Researcher: The target is colicin immunity protein from Pseudomonadota.

Target sequence: MEIKQKNNLVDRSLVYGNENDFYDLGGSIIMKLTPQAAMSVCKSAAKRGVLIWRIEGGIKHLPSTEFPCGAFEARLDCIWDGPNPPMSMQEAAIVNRQAYDFIKEESLNHNAFIITATEVNKNYNRS

Starting minibinder sequence: MRRRRRRVSLEDAKRNKDRLLDLFPAFLSSLKKDGSEESRRKAENIFKAVEERIDSGFLKYYKENPSEEFKKFYRSIKPEFRREYRKFQ

The predicted pose of the binder on its target:
Amino acid sequence: MEIKQKNNLVDRSLVYGNENDFYDLGGSIIMKLTPQAAMSVCKSAAKRGVLIWRIEGGIKHLPSTEFPCGAFEARLDCIWDGPNPPMSMQEAAIVNRQAYDFIKEESLNHNAFIITATEVNKNYNRS
Amino acid sequence: MRRRRRRVSLEDAKRNKDRLLDLFPAFLSSLKKDGSEESRRKAENIFKAVEERIDSGFLKYYKENPSEEFKKFYRSIKPEFRREYRKFQ
Repeated sequence: MEIKQKNNLVDRSLVYGNENDFYDLGGSIIMKLTPQAAMSVCKSAAKRGVLIWRIEGGIKHLPSTEFPCGAFEARLDCIWDGPNPPMSMQEAAIVNRQAYDFIKEESLNHNAFIITATEVNKNYNRS
Repeated sequence: MRRRRRRVSLEDAKRNKDRLLDLFPAFLSSLKKDGSEESRRKAENIFKAVEERIDSGFLKYYKENPSEEFKKFYRSIKPEFRREYRKFQ
């Protein structure tokens, strides 16, 4: 029997396998995704007005003596940072393809990815 | 197959932390501040997700590259993120 997840909250203990979970639940900065789901998120992002801003990859471990709760091991050598918005949707598609390619290459050694995404037209002030 | 990568240095780790510290408060500021339980749960969920990366990512890197400088750096990270989170509470 599956325990239902609360509406609108990402379960940080799960690795999600469907890009729709990312967009429907608001997975940015929180949701762990399988490599295939993460690649799909990147591929469909530009048509949704979404820019992939950062990718953090790692290893979701099975429960073991070393990882009793099946912890996620974030890897500092598996990080991709993209440019800041704003930009056009066409420019975002180019950037998001670079993010896609990063996940594809890194999936050889990592089984879970966290994507931070933002709106292509968002204007962030930095001090 | 796998592309050659530069080794992660302490300076690389510092830049990575600085980038995440830029993204975290910017993302929190985009959440609705309507006082609802849902908004508070989302913000807390984001904060805990970031703590998880600190606990596993930077700790793992420190274990692979131990030094007193890195130990001091690693111990400084959570307080910085907690201060940013407190500004939204």

Modeller: All structures and binding changes here come from a computational model assessing predicted interfaces, rather than from measurement.

Researcher: What does R19K do in the binder's first helix?

Modeller: Predicted affinity stays about the same, so the starting design remains the baseline. Arginine forms a salt bridge with target D81 and a hydrogen bond to the target's G82 backbone, but sits near the like-charged target R126. Lysine gives up those bonds and that proximity, resting against target R54 and D81. The effects may offset each other.

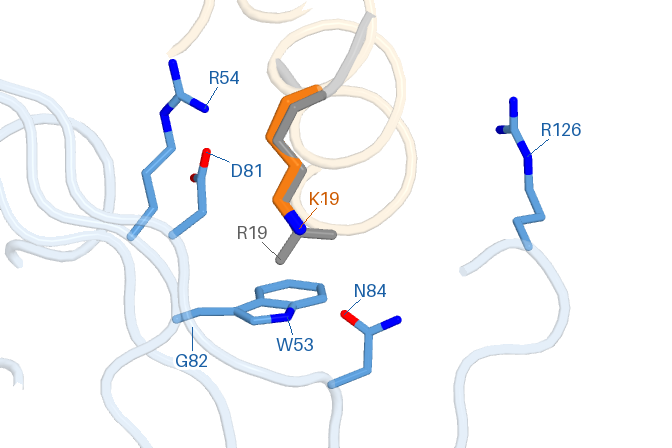
R19K beside target W53, R54, D81, G82, N84 and R126, with the old side chain gray, the new one orange and target residues blue. Throughout, dashed lines are the polar contacts of just the one model drawn; some don't hold up in repeat predictions, and the text doesn't count them.

Researcher: What about R5L, in the N-terminal loop?

Modeller: It is predicted to bind about as well, and is not kept. Arginine bonds to the backbone of target D77 and pairs with target E106, whereas leucine only grazes target R75 and D77. Those exposed polar links apparently contribute little.

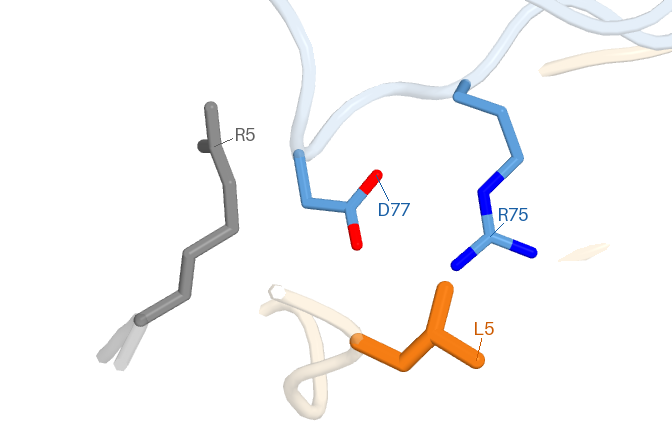
R5L near target R75 and D77, with the old binder laid onto the new pose.

Researcher: And R53I, in the second helix?

Modeller: Predicted affinity decreases sharply, so the baseline stands. Arginine hydrogen bonds to the backbone of target I29, forms a salt bridge with target E56 and lies against target A74 and I114. With isoleucine, the binder cannot be placed reliably. The site probably needs arginine's reach and charged tip, both of which isoleucine lacks.

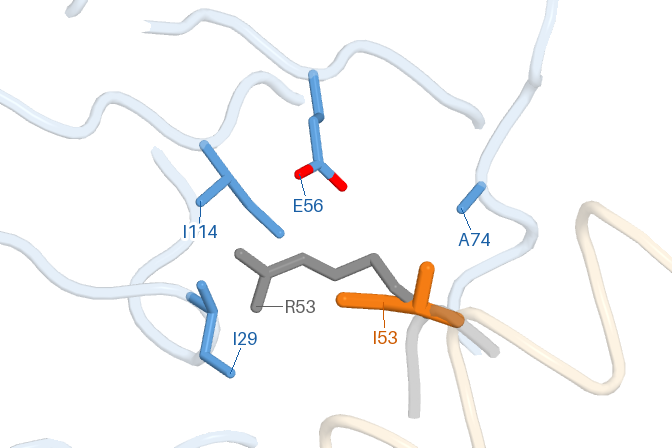
R53I with target I29, E56, A74 and I114.

Researcher: How does a candidate with R2L and R41P fare?

Modeller: Expected affinity is essentially unchanged, and neither change is kept. Binder position 2 goes from brushing target E105 to having no consistent partner. In the second helix, proline touches target L9 as arginine does, suggesting that this contact needs no charge.

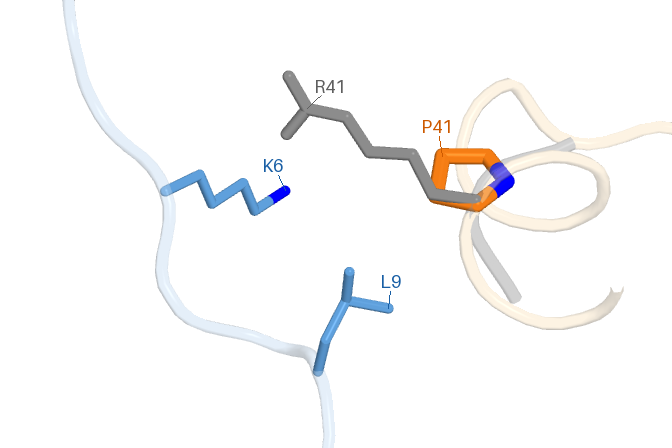
R41P with target K6 and L9.

Researcher: What happens with K48Q, further along that helix?

Modeller: The candidate is predicted to bind much like the baseline, which stays. Glutamine preserves lysine's contact with target R12 and adds a hydrogen bond to it. Binder E52 also pairs with that arginine, while binder R5 loses its salt bridge to target E106. An extra hydrogen bond need not bring a net gain.

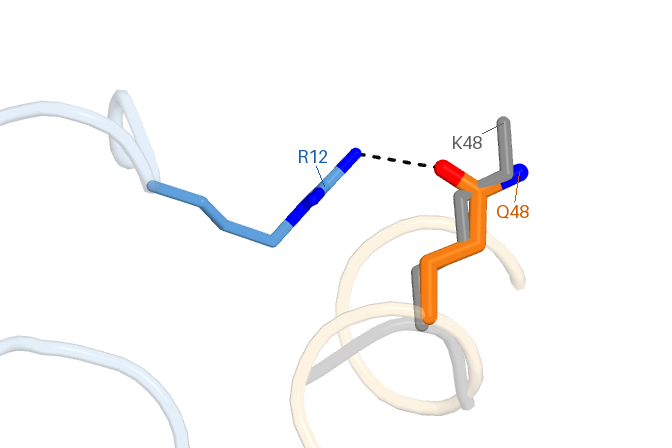
K48Q beside target R12.

Researcher: Suppose A13V in the first helix comes with N45D in the second.

Modeller: Predicted affinity holds level, so both are set aside. Valine makes fuller contact with target L76 than alanine does. Aspartate loses asparagine's hydrogen bonds to target R12 and the target's V10 backbone, while binder K42 gains bonds to the backbone of target L25 and G26. Gains may balance losses, but the two changes cannot be separated.

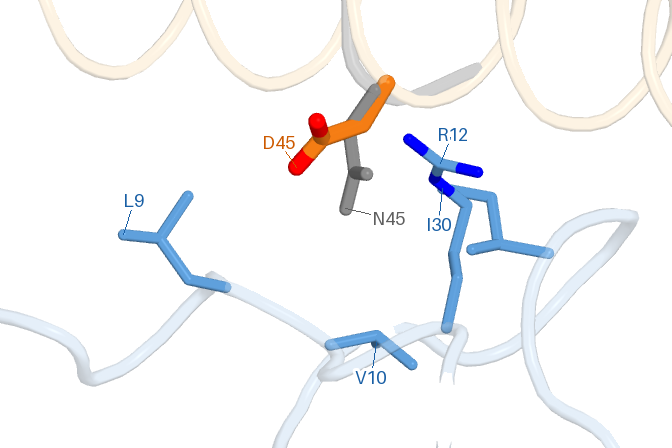
N45D with target L9, V10, R12 and I30.

Researcher: What does K48P do?

Modeller: It is expected to reduce affinity and is dropped. Lysine lies along target R12, which proline hardly reaches. Since glutamine is tolerated, losing the charge is an unlikely cause. More plausibly, proline is too short and disturbs the helix, having no backbone NH to donate.

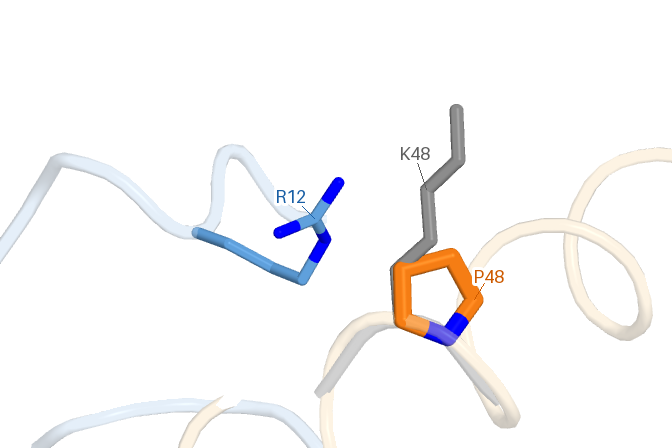
K48P beside target R12.

Researcher: What about R5L together with N16I and L23I?

Modeller: Predicted affinity increases, and this candidate becomes the baseline. Leucine 5 again gives up arginine's polar links. In the first helix, isoleucine 16 hydrogen bonds to target R54 through its own backbone, retains contact with target I79 and adds target L76. Isoleucine 23 keeps leucine's contacts with target W53 and R54 and also reaches target T116. Binder E52 gains a salt bridge to target R12.

R5L alone is neutral, so better nonpolar packing along the first helix is a reasonable explanation, though neither isoleucine is tested by itself.

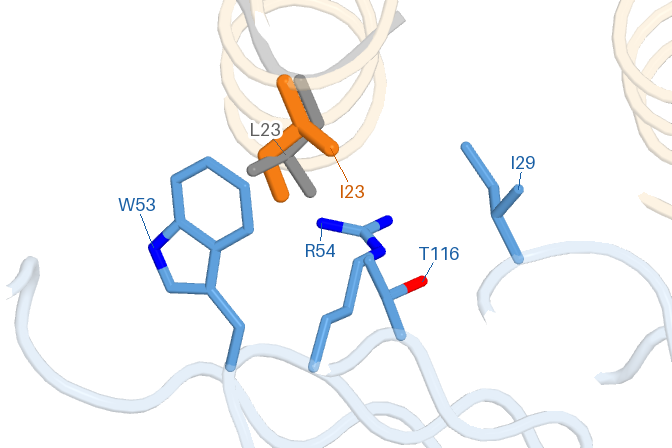
L23I with target I29, W53, R54 and T116.

Researcher: How does F58I, in the second helix, compare with that baseline?

Modeller: It is predicted to bind worse and is not kept. Both side chains touch target L76, but the smaller, branched isoleucine may cover it less well than the ring. A salt bridge between binder R3 and target E106 also disappears.

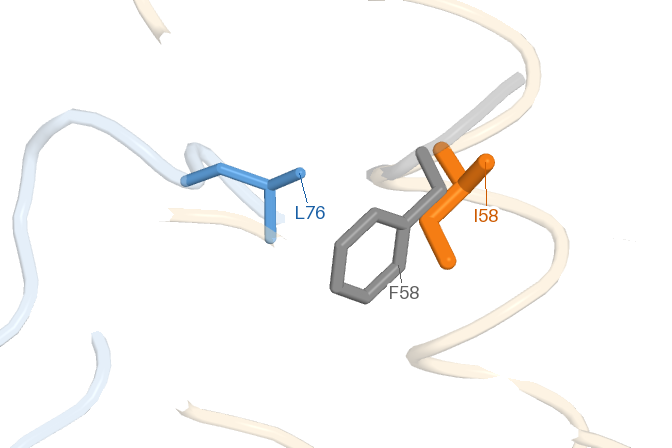
F58I beside target L76.

Researcher: And A49L, in the same helix?

Modeller: Predicted affinity decreases steeply, so alanine stays. It sits against target I30, and leucine adds target I29 and I114. The extra contacts do not explain the loss by themselves. The helix probably lies so close to the target here that a larger side chain crowds it.

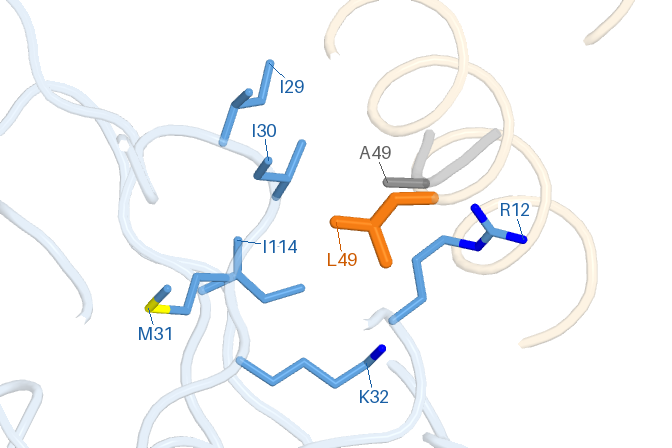
A49L with target R12, I29, I30, M31, K32 and I114.

Researcher: What comes of combining R41Y and E52Q?

Modeller: This pair is expected to reduce affinity greatly, and the baseline stands. Arginine 41 only skims target L9, and tyrosine finds no lasting partner. Glutamine 52 loses glutamate's salt bridge to target R12. The binder also moves, losing links that include binder E38 to target N8 and binder N45 to target I30. Removing the negative charge is a plausible cause, but the bulky tyrosine could contribute too.

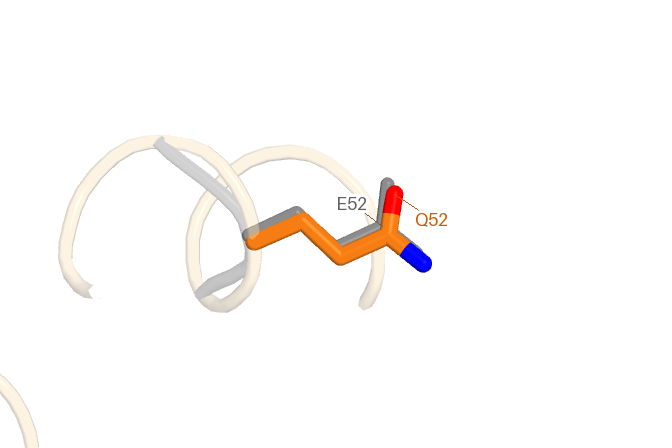
E52Q with the old binder laid onto the new pose and no target residue near enough to be drawn.

Researcher: What about F27W in the first helix, with E38Q and R53Q in the second?

Modeller: The candidate is predicted to bind far worse, and none of it carries forward. In the baseline, binder F27 rests on target S28 and I29, binder E38 hydrogen bonds to target N8, and binder R53 bonds to target I29 and E56. The new complex is too uncertain to read contacts from. Given R53I, losing that arginine is a likely factor, although the other changes may matter.

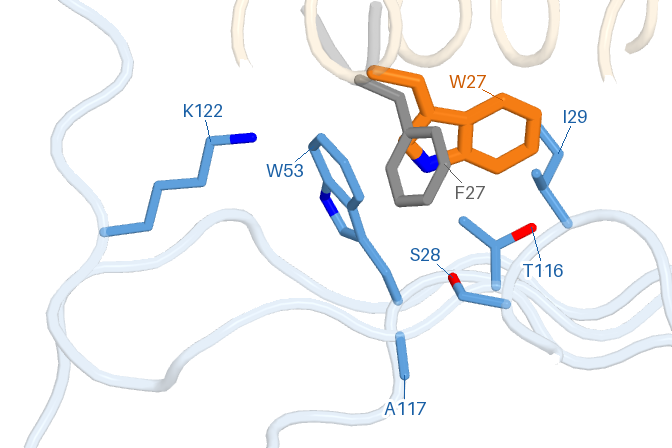
F27W with target S28, I29, W53, T116, A117 and K122, the variant laid onto the baseline's pose.

Researcher: What does F58N do?

Modeller: There is a large decrease in predicted affinity, so phenylalanine stays. Its ring covers target L76, while asparagine yields no dependable binding arrangement. With isoleucine costing some affinity and asparagine much more in these predictions, the position seems to need both size and nonpolar character.

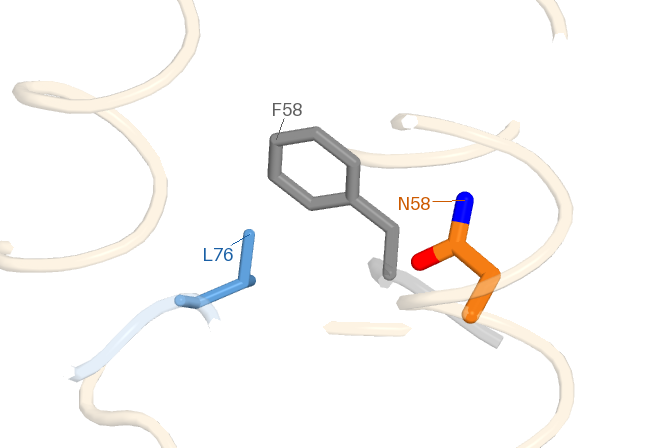
F58N beside target L76, the variant laid onto the baseline's pose.

Researcher: And K60R, nearby in the second helix?

Modeller: Predicted affinity hardly moves, and lysine is retained. Either residue lies against target E73 and forms a salt bridge with it, so they seem interchangeable here. The hydrogen bond from binder E38 to target N8 is lost without evident cost.

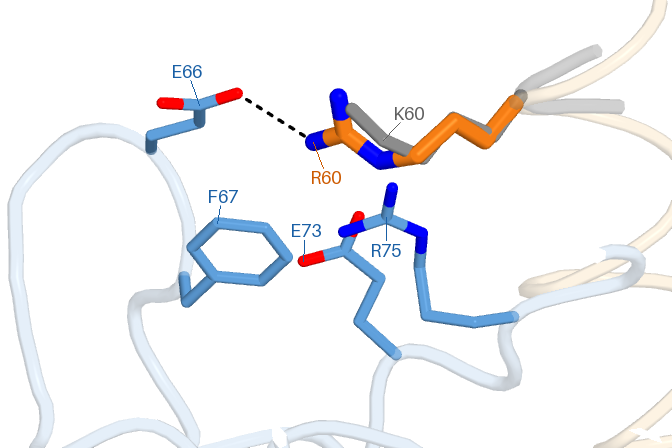
K60R with target E66, F67, E73 and R75.

Researcher: How does R2S fare together with R19K?

Modeller: The pair is expected to enhance affinity and becomes the baseline. Neither residue at position 2 holds onto the target. Lysine 19 keeps arginine's contacts with target W53 and R54, the salt bridge to target D81 and the bond to the target's G82 backbone. It trades a hydrogen bond to target N84 for one to the target's W53 backbone. Binder I23 also gains contact with target I29, while binder R3 loses target E106.

R19K is neutral in the starting design, where it loses the salt bridge. The neighbouring isoleucines may now seat it better, but R2S could share the credit.

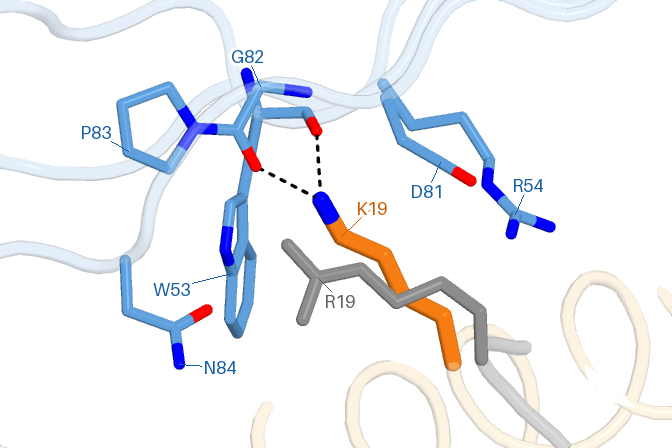
R19K with target W53, R54, D81, G82, P83 and N84.

Researcher: What happens with F27H?

Modeller: It is predicted to bind better, making it the new baseline. Phenylalanine touches target S28, I29, W53 and T116. Histidine keeps only S28 and I29 of these, but hydrogen bonds to the serine. The binder settles differently, bringing its A26 against target W53. A smaller, polar ring may suit a spot where a hydroxyl sits beside a nonpolar side chain.

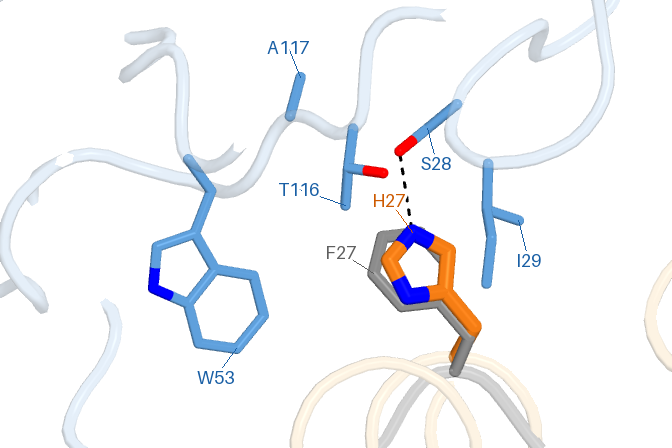
F27H with target S28, I29, W53, T116 and A117.

Researcher: And R3H, in the N-terminal loop?

Modeller: No real difference in affinity is predicted, and it is not kept. Arginine brushes target N109, whereas histidine hydrogen bonds to target E105 as the binder repositions. Again, polar links from this loop seem to count for little.

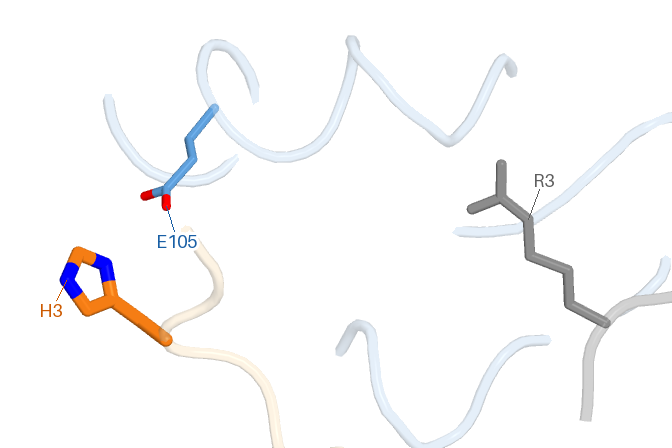
R3H near target E105, with the old binder laid onto the new pose.

Researcher: What about R41L, I46A and K60Q, all in the second helix?

Modeller: Predicted affinity is about level, so the baseline stands. Leucine 41 sits more fully on target L9 than arginine does. Alanine 46 keeps target I30 but loses isoleucine's contact with target I29, and glutamine 60 gives up the salt bridge to target E73. The binder shifts and its H27 loses the bond to target S28. New contacts may compensate: binder F24 meets target I29, and binder E52 and E64 pair with target R12 and R75 respectively.

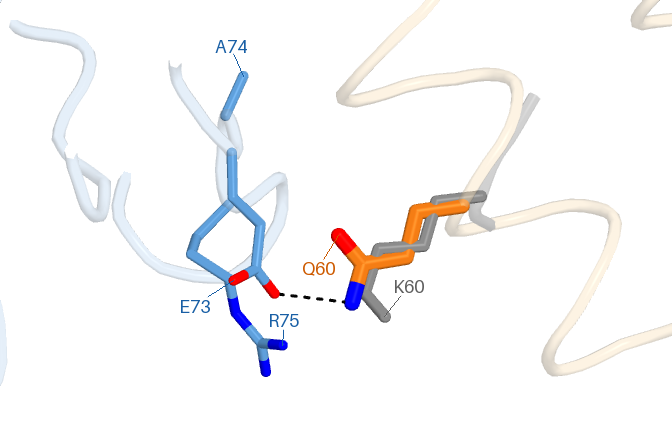
K60Q with target E73, A74 and R75.

Researcher: Which design is best overall?

Modeller: The baseline carrying R2S, R5L, N16I, R19K, L23I and F27H. It is predicted to bind far better than the starting design, with a confidently modelled interface.

Final sequence: MSRRLRRVSLEDAKRIKDKLLDIFPAHLSSLKKDGSEESRRKAENIFKAVEERIDSGFLKYYKENPSEEFKKFYRSIKPEFRREYRKFQ

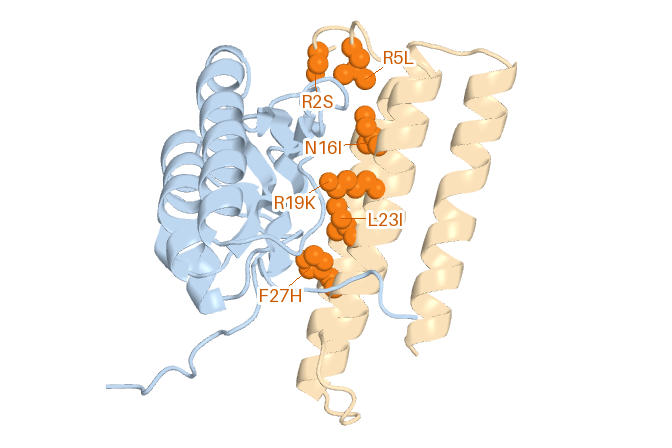
The whole final complex, with the target pale blue, the binder pale orange and side chains that differ from the start as orange spheres.

Researcher: What does this target want from a binder?

Modeller: The predictions favor two helices combining close nonpolar packing with well-placed polar groups. On the first, they favor isoleucine 16 against target L76 and I79, isoleucine 23 against target I29, W53 and T116, and lysine 19 pairing with target D81, though these gains come only in combinations. Histidine 27, bonding to target S28, helps as a single change.

On the second helix, they favor arginine 53 reaching target E56 and the target's I29 backbone, a small alanine 49 against target I30, and a large nonpolar phenylalanine 58 over target L76. Glutamate 52, near target K32 and R12, is probably worth keeping, though it is never changed alone. The N-terminal loop and position 60 appear more forgiving.

The changes to avoid are replacing arginine 53, adding bulk at 49, putting a smaller or polar side chain at 58, and placing proline at 48.